A nanobody against an aldo/keto reductase, replacement by replacement

The target is an aldo/keto reductase family protein from Actinomycetes, and the binder is a nanobody.

Target sequence: MERLDAVNLRLPDDNTAPYDFKALLDAMIAIRDEGLIAGIGLSNTTRDRLLEAVHHTEIVCVQNALNLLNRDSLPILRECQELGIAFVPFFPLASAFGGVNHLLTHPTLTATAHRLRALPSQVALAWLLNLAPNVLLIPGTSSLPHLIDNTTTTRIHLDQEAQEALNTLTP

Starting nanobody sequence: DVQLVESGGGVVQPGGSLRLSCVASGYTSDFLTMGWYRQAPGKEREKVAHIFRDGKTYYADSAKGRFTISRDESKNTVYLQMNSLRPEDTAAYYCRALSSSSLIVYWGQGTLVTVSS

Predicted complex (target, then binder):
Amino acid sequence: MERLDAVNLRLPDDNTAPYDFKALLDAMIAIRDEGLIAGIGLSNTTRDRLLEAVHHTEIVCVQNALNLLNRDSLPILRECQELGIAFVPFFPLASAFGGVNHLLTHPTLTATAHRLRALPSQVALAWLLNLAPNVLLIPGTSSLPHLIDNTTTTRIHLDQEAQEALNTLTP
Amino acid sequence: DVQLVESGGGVVQPGGSLRLSCVASGYTSDFLTMGWYRQAPGKEREKVAHIFRDGKTYYADSAKGRFTISRDESKNTVYLQMNSLRPEDTAAYYCRALSSSSLIVYWGQGTLVTVSS
Repeated sequence: MERLDAVNLRLPDDNTAPYDFKALLDAMIAIRDEGLIAGIGLSNTTRDRLLEAVHHTEIVCVQNALNLLNRDSLPILRECQELGIAFVPFFPLASAFGGVNHLLTHPTLTATAHRLRALPSQVALAWLLNLAPNVLLIPGTSSLPHLIDNTTTTRIHLDQEAQEALNTLTP
Repeated sequence: DVQLVESGGGVVQPGGSLRLSCVASGYTSDFLTMGWYRQAPGKEREKVAHIFRDGKTYYADSAKGRFTISRDESKNTVYLQMNSLRPEDTAAYYCRALSSSSLIVYWGQGTLVTVSS
């Protein structure tokens, strides 16, 4: 047990109140340089904050919301590909609202999963892993309790029909 | 122990070419990406290029069209072919790798490239 983990600096959702991003980042840098954490990531980041952070220090990952129904972070995923940074989708299977998970019950997803003889959750996670080589899944998703990349998830093959249906899926 | 060892640096005239090599040893099977960074005297370290394990490549604007990153999986080696070199390419060039399982970044010791008129 000689490894330390990377730790994310979580940014505020609504940047209506001022905060000193550089001061927060400097505190994380000091903690990393003391050897208390292995690396620095960002969560809930904007593109501008990511680009600012990489000018000051090495960033090893970004954790932002991303799933079949919430694709607002796709431009940030592309920036992470450009920067050589891992991307960890937050809420990869969305969440239940009012007792219903609108992603896992979505008719396009369930029809695709039925055709592929897979669970809707398995298809949704496979879609995320196919987006880019730098996508890593967090522990505790479905039956996969550890980080998973596209080299370890080979049991679900999304054919062209599935890719087209999922890529154009709407709420 | 993961180690990254660069070679291939040297002195070259403007317009010339060099090929850098980075050999990785130790546990390397979980590398998400490998790439090249550089640092000129008095400047901050900057990305030059990286390659993901699926072979997709990315370049900084200053490198596009002149530099090519490639990988030899059988030798755990990543290369940077640098063509049409300019004096502003003078820098120490560093190999970088990111582990997907631990999110640890590894750096090489660097190799010096000097482009002199």

Every structure and binding outcome below is computed, not measured. Residues are numbered sequentially along each chain.

1. Q: The starting nanobody is the best design so far. What follows from changing phenylalanine 52, in the second binding loop (CDR2), to isoleucine, and isoleucine 104, in the third (CDR3), to phenylalanine? A: The pair is predicted to diminish binding by a large margin, so the start stands. In the start, the binder's Phe52 packs against the target's Gln81, Pro133 and Asn134, while Ile104 has no steady contact. The model finds no placement of the variant it can trust, so new contacts cannot be read. Isoleucine lacks the flat aromatic ring of phenylalanine, which may matter here, but the two replacements are not separated.

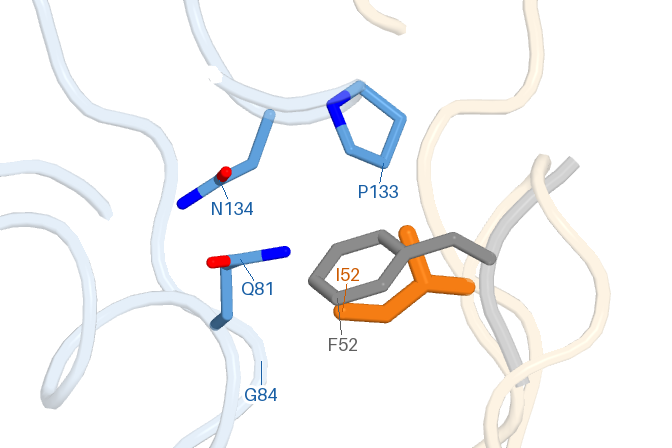
Phenylalanine 52 to isoleucine, with the old side chain in gray, the new one in orange and the target's Gln81, Gly84, Pro133 and Asn134 in blue. Dashes in these pictures mark polar contacts in a single prediction; a bond that most other predictions lack is treated as absent in the text.

2. Q: Three replacements come next: arginine 53 to glutamine in CDR2, and serine 102 to tyrosine and leucine 103 to proline in CDR3. How does the trio fare? A: It is a poorer predicted binder, and none of the three is kept. Arg53 had a salt bridge with the target's Asp149 and packed on Thr151; Gln53 holds neither. Leu103 rested on Ala6, Val60 and Cys61, and Pro103 keeps only Cys61. Tyr102 gains just a light touch on Leu136 and Ile138. A plausible reason is that neutral glutamine cannot replace arginine's charge pairing, though the smaller contact at 103 could count as well.

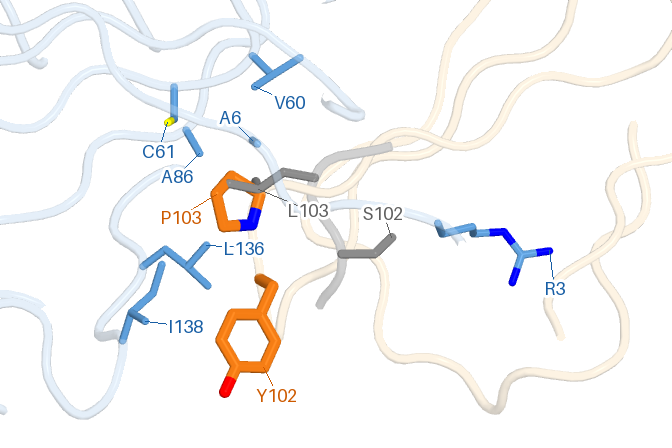
Leucine 103 to proline and serine 102 to tyrosine, shown with the target's Arg3, Ala6, Val60, Cys61, Ala86, Leu136 and Ile138.

3. Q: Within CDR2, arginine 53 now becomes asparagine and tyrosine 58 becomes aspartate. What does the model make of this? A: The variant is much less likely to bind, by the model, and the best design so far is unchanged. Before the step, Arg53 pairs with the target's Asp149 and packs on Thr151, while Tyr58 hydrogen-bonds to Gln81 and packs on Gln81 and Glu82. Afterwards no reliable placement emerges. Asparagine has no positive charge to offer Asp149, and aspartate brings a negative one toward Glu82; either could contribute, and the step cannot say which.

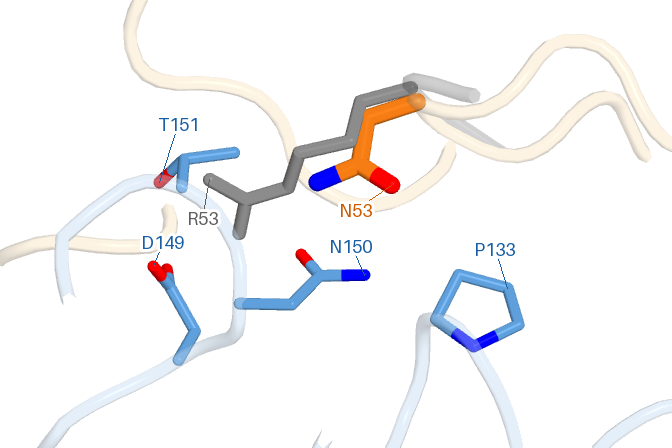
Arginine 53 to asparagine, with the variant laid onto the earlier design's pose, near the target's Pro133, Asp149, Asn150 and Thr151.

4. Q: Threonine 33, in the first binding loop (CDR1), is changed to valine, together with phenylalanine 52 to asparagine in CDR2. What is the result? A: Predicted binding is greatly reduced, and both replacements are dropped. Val33 packs on the target's Gly84, which Thr33 only grazed. Asn52 makes a hydrogen bond to the backbone of Gln81 but gives up the packing of Phe52 on Gln81, Pro133 and Asn134. One polar contact probably does not repay the loss of a large aromatic surface, although the valine was changed at the same time.

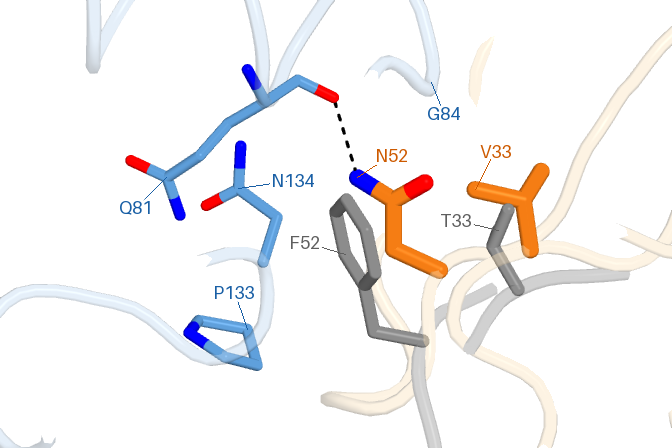
Phenylalanine 52 to asparagine and threonine 33 to valine, with the target's Gln81, Gly84, Pro133 and Asn134.

5. Q: Two CDR3 positions change: arginine 96 to lysine and serine 100 to arginine. Does the pair help or hurt? A: It ranks higher, and both replacements go forward in the new best design so far. Lys96 keeps the salt bridge that Arg96 made with the target's Glu58, as expected of another positively charged side chain. At position 100, a hydrogen bond from serine to Asp149 gives way to arginine packing on Leu136. The longer side chain offers more surface to that leucine, a likely but unproven source of the gain.

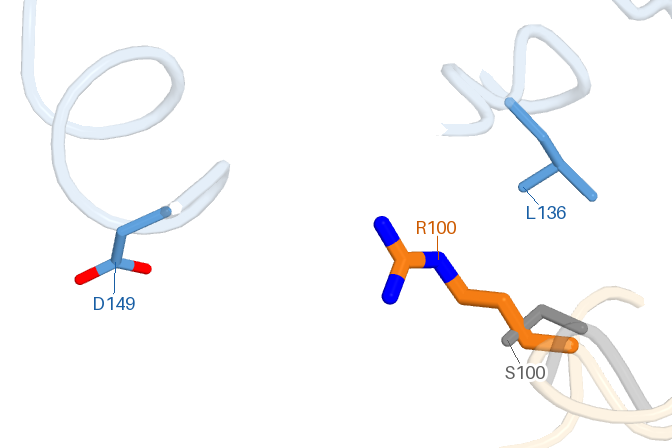
Serine 100 to arginine, with the target's Leu136 and Asp149.

6. Q: What if leucine 32 in CDR1 becomes valine while, in CDR3, lysine 96 returns to arginine and leucine 98 becomes isoleucine? A: The trio ranks far lower, and the best design so far keeps Leu32, Lys96 and Leu98. Val32 loses the target's Ala86, holds Asn134 and picks up Leu136. Arg96 retains the bridge to Glu58 and adds a hydrogen bond to the backbone of Gly84. Ile98 only brushes Val60 and Gly84, where Leu98 packed on Val60. Nearby, Leu103 loses Ala6 and Val60, while Val105 gains Val60. Thinner nonpolar packing may explain part of the drop, but not clearly its size.

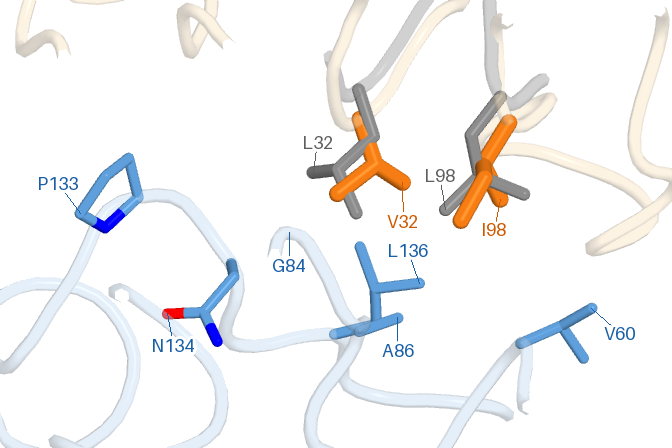
Leucine 32 to valine and leucine 98 to isoleucine, with the target's Val60, Gly84, Ala86, Pro133, Asn134 and Leu136.

7. Q: Lysine 96 to arginine is tried again, now with valine 105 to alanine, also in CDR3. What changes? A: Predicted binding is essentially unchanged, so neither replacement is adopted. Arg96 again bridges to the target's Glu58 and hydrogen-bonds to the backbone of Gly84. Ala105, a smaller side chain, merely grazes Glu58 and Val60, where Val105 packed on Glu58. The binder's Trp107 gains a hydrogen bond and packing at Glu58, whereas Phe52 loses Gly84 and Leu103 loses Val60. Gains and losses may simply offset one another.

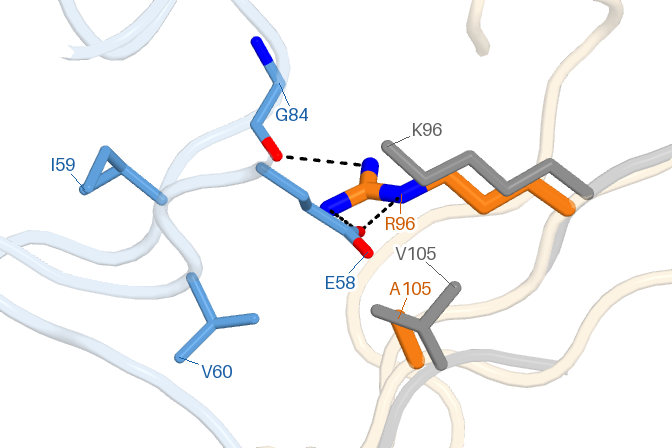
Lysine 96 to arginine and valine 105 to alanine, with the target's Glu58, Ile59, Val60 and Gly84.

8. Q: In CDR2, aspartate 54 becomes asparagine and lysine 56 becomes threonine. Where does that leave the design? A: The pair is predicted to boost binding, and both replacements are carried forward. Asn54 packs on the target's Pro133 just as Asp54 did, but without a charge. Thr56 touches Pro133 lightly, where Lys56 lightly touched Gln81. Thr33, itself unaltered, now packs on Gly84 and hydrogen-bonds to its backbone. Proline has no charge to pair with aspartate, so a neutral side chain may suit it better; the share of each replacement is unknown.

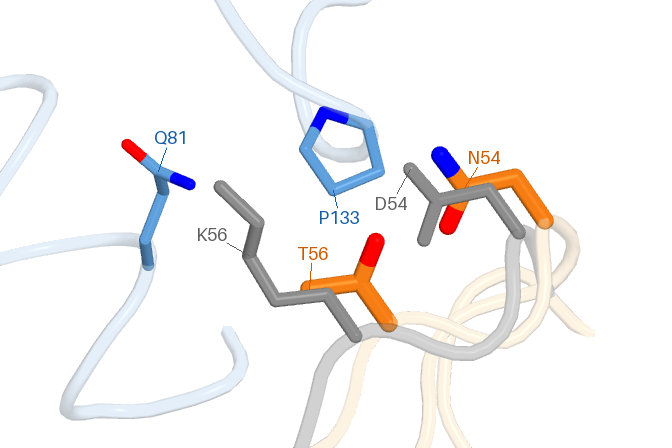
Aspartate 54 to asparagine and lysine 56 to threonine, with the target's Gln81 and Pro133.

9. Q: Consider threonine 33 to valine in CDR1, tyrosine 58 to aspartate in CDR2 and lysine 96 to arginine in CDR3, all at once. Is the result stronger or weaker? A: It is a better predicted binder, and all three become part of the best design so far. Val33 still packs on the target's Gly84 but loses the hydrogen bond to its backbone. Arg96 keeps Glu58 and adds the backbone of Gly84. Asp58 gives up packing on Glu82 and sits near it with the same negative charge, which should be unfavorable. Around them, Lys47 gains a salt bridge with Glu82 while losing the backbone of Leu83, His50 loses contacts with Gln81 and Glu82, Thr56 packs on Pro133 and Val105 packs on Val60. The added contacts of Arg96 may help, but the trio is not separated.

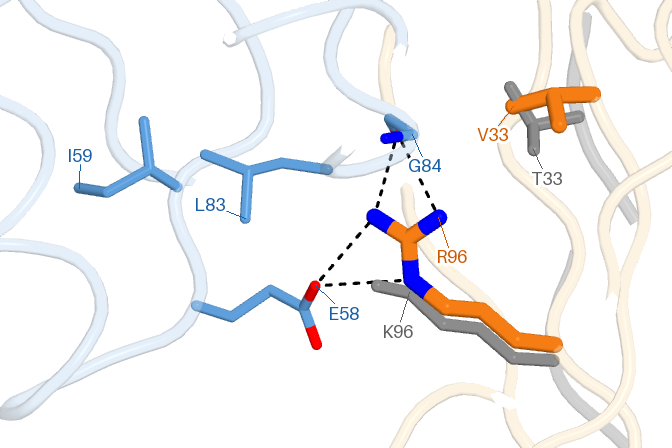
Lysine 96 to arginine and threonine 33 to valine, with the target's Glu58, Ile59, Leu83 and Gly84.

10. Q: Next, threonine 57 becomes isoleucine and aspartate 58 becomes asparagine in CDR2, with serine 99 to aspartate in CDR3. Does the ranking move? A: Hardly at all: the variant is about as likely to bind, by the model, and the best design so far stays. Asn58 replaces a like-charge clash with a hydrogen bond to the target's Glu82. Positions 57 and 99 have no steady contact before or after. His50 regains a hydrogen bond to the backbone of Gln81 but no longer packs on Leu83. Removing the repulsion looks favorable, yet the contacts do not show why no gain follows.

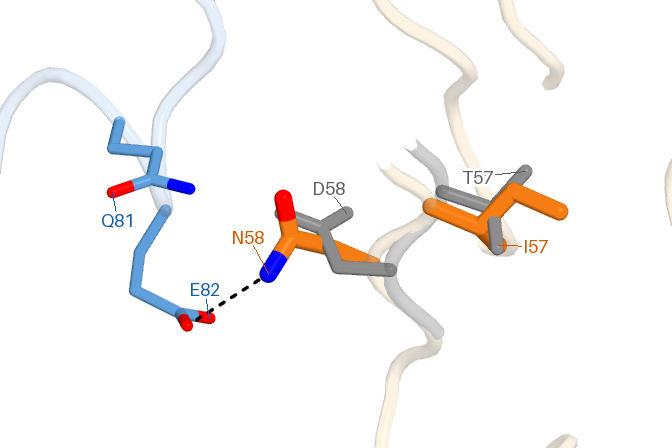
Aspartate 58 to asparagine and threonine 57 to isoleucine, with the target's Gln81 and Glu82.

11. Q: Asparagine 54 returns to aspartate and aspartate 58 becomes glycine in CDR2, while arginine 100 becomes tyrosine in CDR3. What is the effect? A: Predicted binding falls sharply, and all three are set aside. The binder also shifts on the target. Asp54 packs on Pro133 and Tyr100 still packs on Leu136, but Gly58, with no side chain, makes no steady contact. Lys47 trades its salt bridge with Glu82 for the backbone of Leu83, Leu32 loses Asn134, and Val33 loses Gly84, though His50 gains Gly84 and the backbone of Gln81. The lost charge pairing may contribute; no single replacement can be blamed.

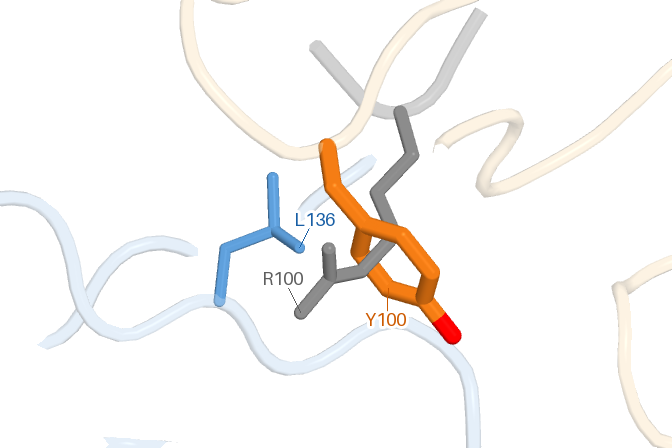
Arginine 100 to tyrosine, with the target's Leu136.

12. Q: Three nonpolar side chains turn polar or charged: leucine 32 to threonine in CDR1, and leucine 98 to glutamate and valine 105 to aspartate in CDR3. Does the interface tolerate it? A: The model says no: the variant ranks far lower, and the best design so far is retained. Thr32 loses the target's Ala86, Asn134 and Leu136. The binder settles in a different pose, where Glu98 forms a salt bridge with Arg10 and packs on Phe91. Asp105 packs on Phe91 and Ser95 and hydrogen-bonds to Ser95, while its own backbone bonds with the backbones of Ala94 and Ala96. Polar side chains probably suit the original nonpolar contacts poorly, and an acid at 105 would face the like charge of Glu58.

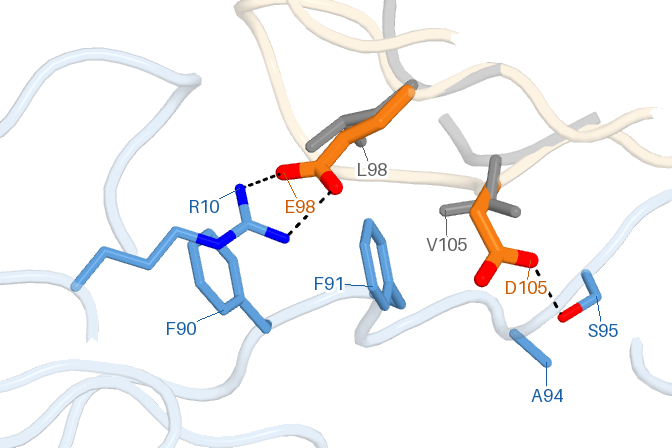
Valine 105 to aspartate and leucine 98 to glutamate, with the old binder laid onto the new pose and the target's Arg10, Phe90, Phe91, Ala94 and Ser95.

13. Q: Histidine 50 in CDR2 is replaced by phenylalanine, and leucine 103 in CDR3 by threonine. How does this compare? A: The pair is less likely to bind, by the model, and is not kept. Phe50 still packs on the target's Leu83 and adds Gly84. Thr103 gives up packing on Cys61 for faint touches on Ala6, Val60 and Leu136. Lys47 loses its salt bridge with Glu82, and Asp58 is no longer close to that residue. Threonine is smaller and more polar than leucine, which may weaken this nonpolar patch, but the lost bridge is an equally open explanation.

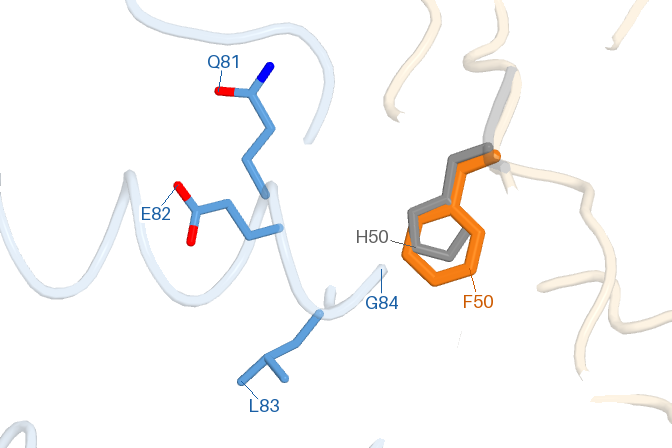
Histidine 50 to phenylalanine, with the target's Gln81, Glu82, Leu83 and Gly84.

14. Q: What happens when phenylalanine 52 in CDR2 becomes arginine and isoleucine 104 in CDR3 becomes tryptophan? A: The variant is predicted to diminish binding severely, and the best design so far keeps both original residues. There, Phe52 packs on the target's Gln81, Pro133 and Asn134, and Ile104 packs on Ala38. The model offers no dependable placement for the variant. Arginine brings charge in place of an aromatic ring, a likely handicap, though the bulky tryptophan arrives in the same step.

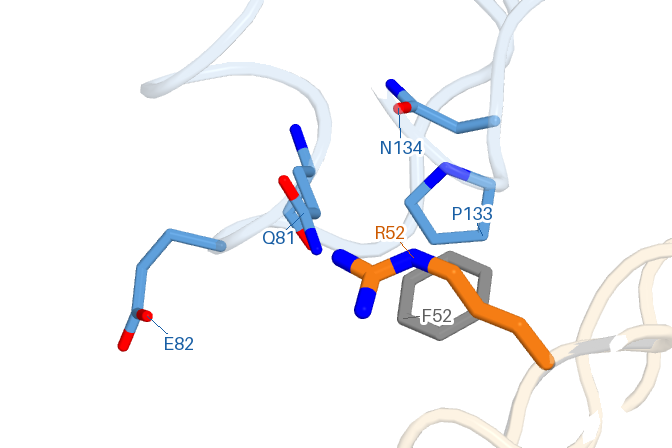
Phenylalanine 52 to arginine, with the variant laid onto the earlier design's pose, near the target's Gln81, Glu82, Pro133 and Asn134.

15. Q: Isoleucine 104 to tryptophan is tried again, this time with arginine 100 to histidine, also in CDR3. Is the outcome different? A: Predicted binding is still reduced, though less drastically, and neither replacement is carried forward. His100 packs on the target's Leu136, as Arg100 did. Trp104 keeps Ala38 and adds Arg3, and Leu98 gains Val60. On paper the contacts look no poorer, so they do not explain the decline.

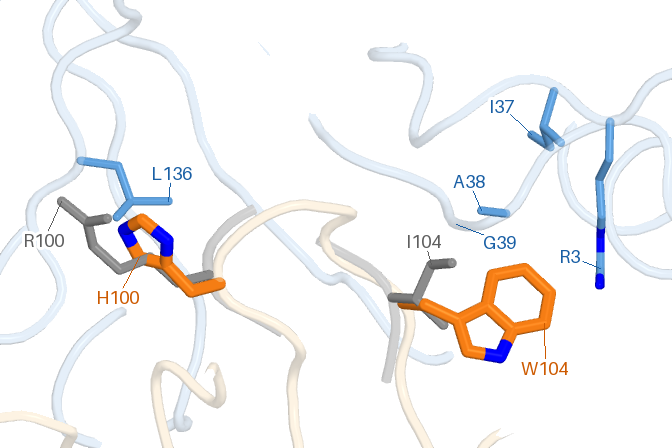
Isoleucine 104 to tryptophan and arginine 100 to histidine, with the target's Arg3, Ile37, Ala38, Gly39 and Leu136.

16. Q: Valine 33 becomes leucine in CDR1, phenylalanine 52 becomes asparagine in CDR2, and arginine 100 becomes serine in CDR3. What does the model predict? A: The trio is a far poorer predicted binder, and the best design so far stands. Val33 had packed on the target's Gly84, Phe52 on Gln81, Pro133 and Asn134, and Arg100 on Leu136. No trustworthy placement is found for the variant. Asparagine and serine are both smaller than what they replace, so lost packing is a reasonable suspicion, but the step cannot divide the blame.

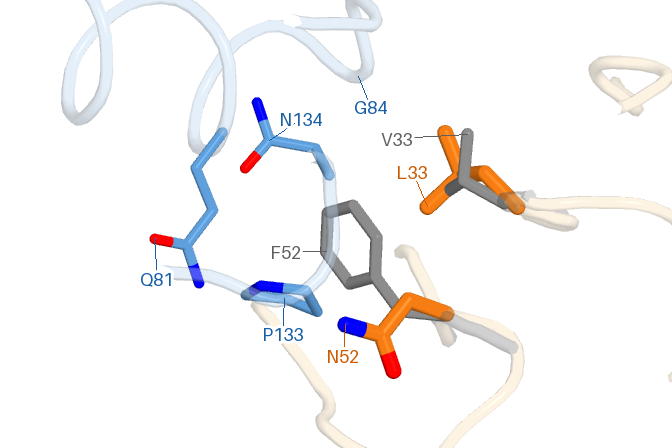
Phenylalanine 52 to asparagine and valine 33 to leucine, with the variant laid onto the earlier design's pose, near the target's Gln81, Gly84, Pro133 and Asn134.

The overall best is the design from step 9. It ranks far above the start and differs from it by valine 33, asparagine 54, threonine 56, aspartate 58 and arginine 100; position 96 is arginine again.

Final nanobody sequence: DVQLVESGGGVVQPGGSLRLSCVASGYTSDFLVMGWYRQAPGKEREKVAHIFRNGTTDYADSAKGRFTISRDESKNTVYLQMNSLRPEDTAAYYCRALSRSSLIVYWGQGTLVTVSS

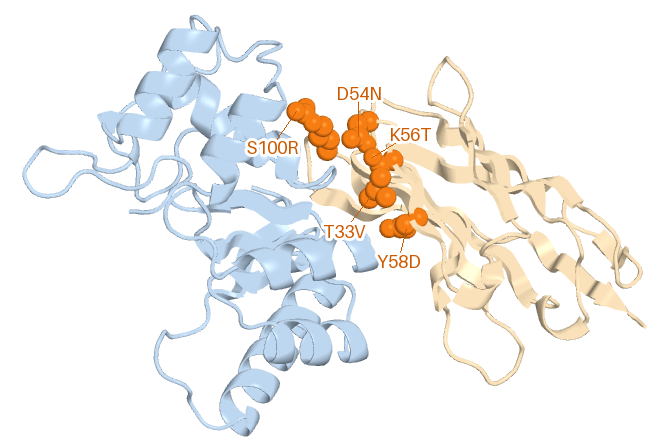
The whole final complex, with the target in pale blue, the binder in pale orange and the side chains that differ from the start as orange spheres.

What does this target want from a binder? The predictions favor an aromatic side chain at 52, against Gln81, Pro133 and Asn134: isoleucine, asparagine and arginine all appear there only in variants that rank far lower, though always with other replacements. They favor a positive charge at 96, facing Glu58, where lysine and arginine both keep the salt bridge. Lys47 can pair similarly with Glu82.

Nonpolar side chains suit much of the rest. Leucine at 32 meets Ala86, Asn134 and Leu136, leucine at 103 meets Cys61, and isoleucine at 104 meets Ala38; every alternative tried at these positions came in a lower-ranked variant. Valine at 33 fits beside Gly84, but it appears in both winning and losing combinations. Valine at 105 can shrink to alanine with little predicted change, whereas aspartate there accompanies a large loss. Arginine at 100 packs on Leu136, and tyrosine, histidine and serine have not bettered it.

Near Pro133, neutral asparagine 54 and threonine 56 arrived together with a gain. Aspartate 58 is no model to copy: it belongs to the best design, yet it sits by Glu82 with like charge, and asparagine does about as well. The safest reading is to avoid losing the ring at 52, trimming the nonpolar contacts, or adding acids beside Glu58 and Glu82.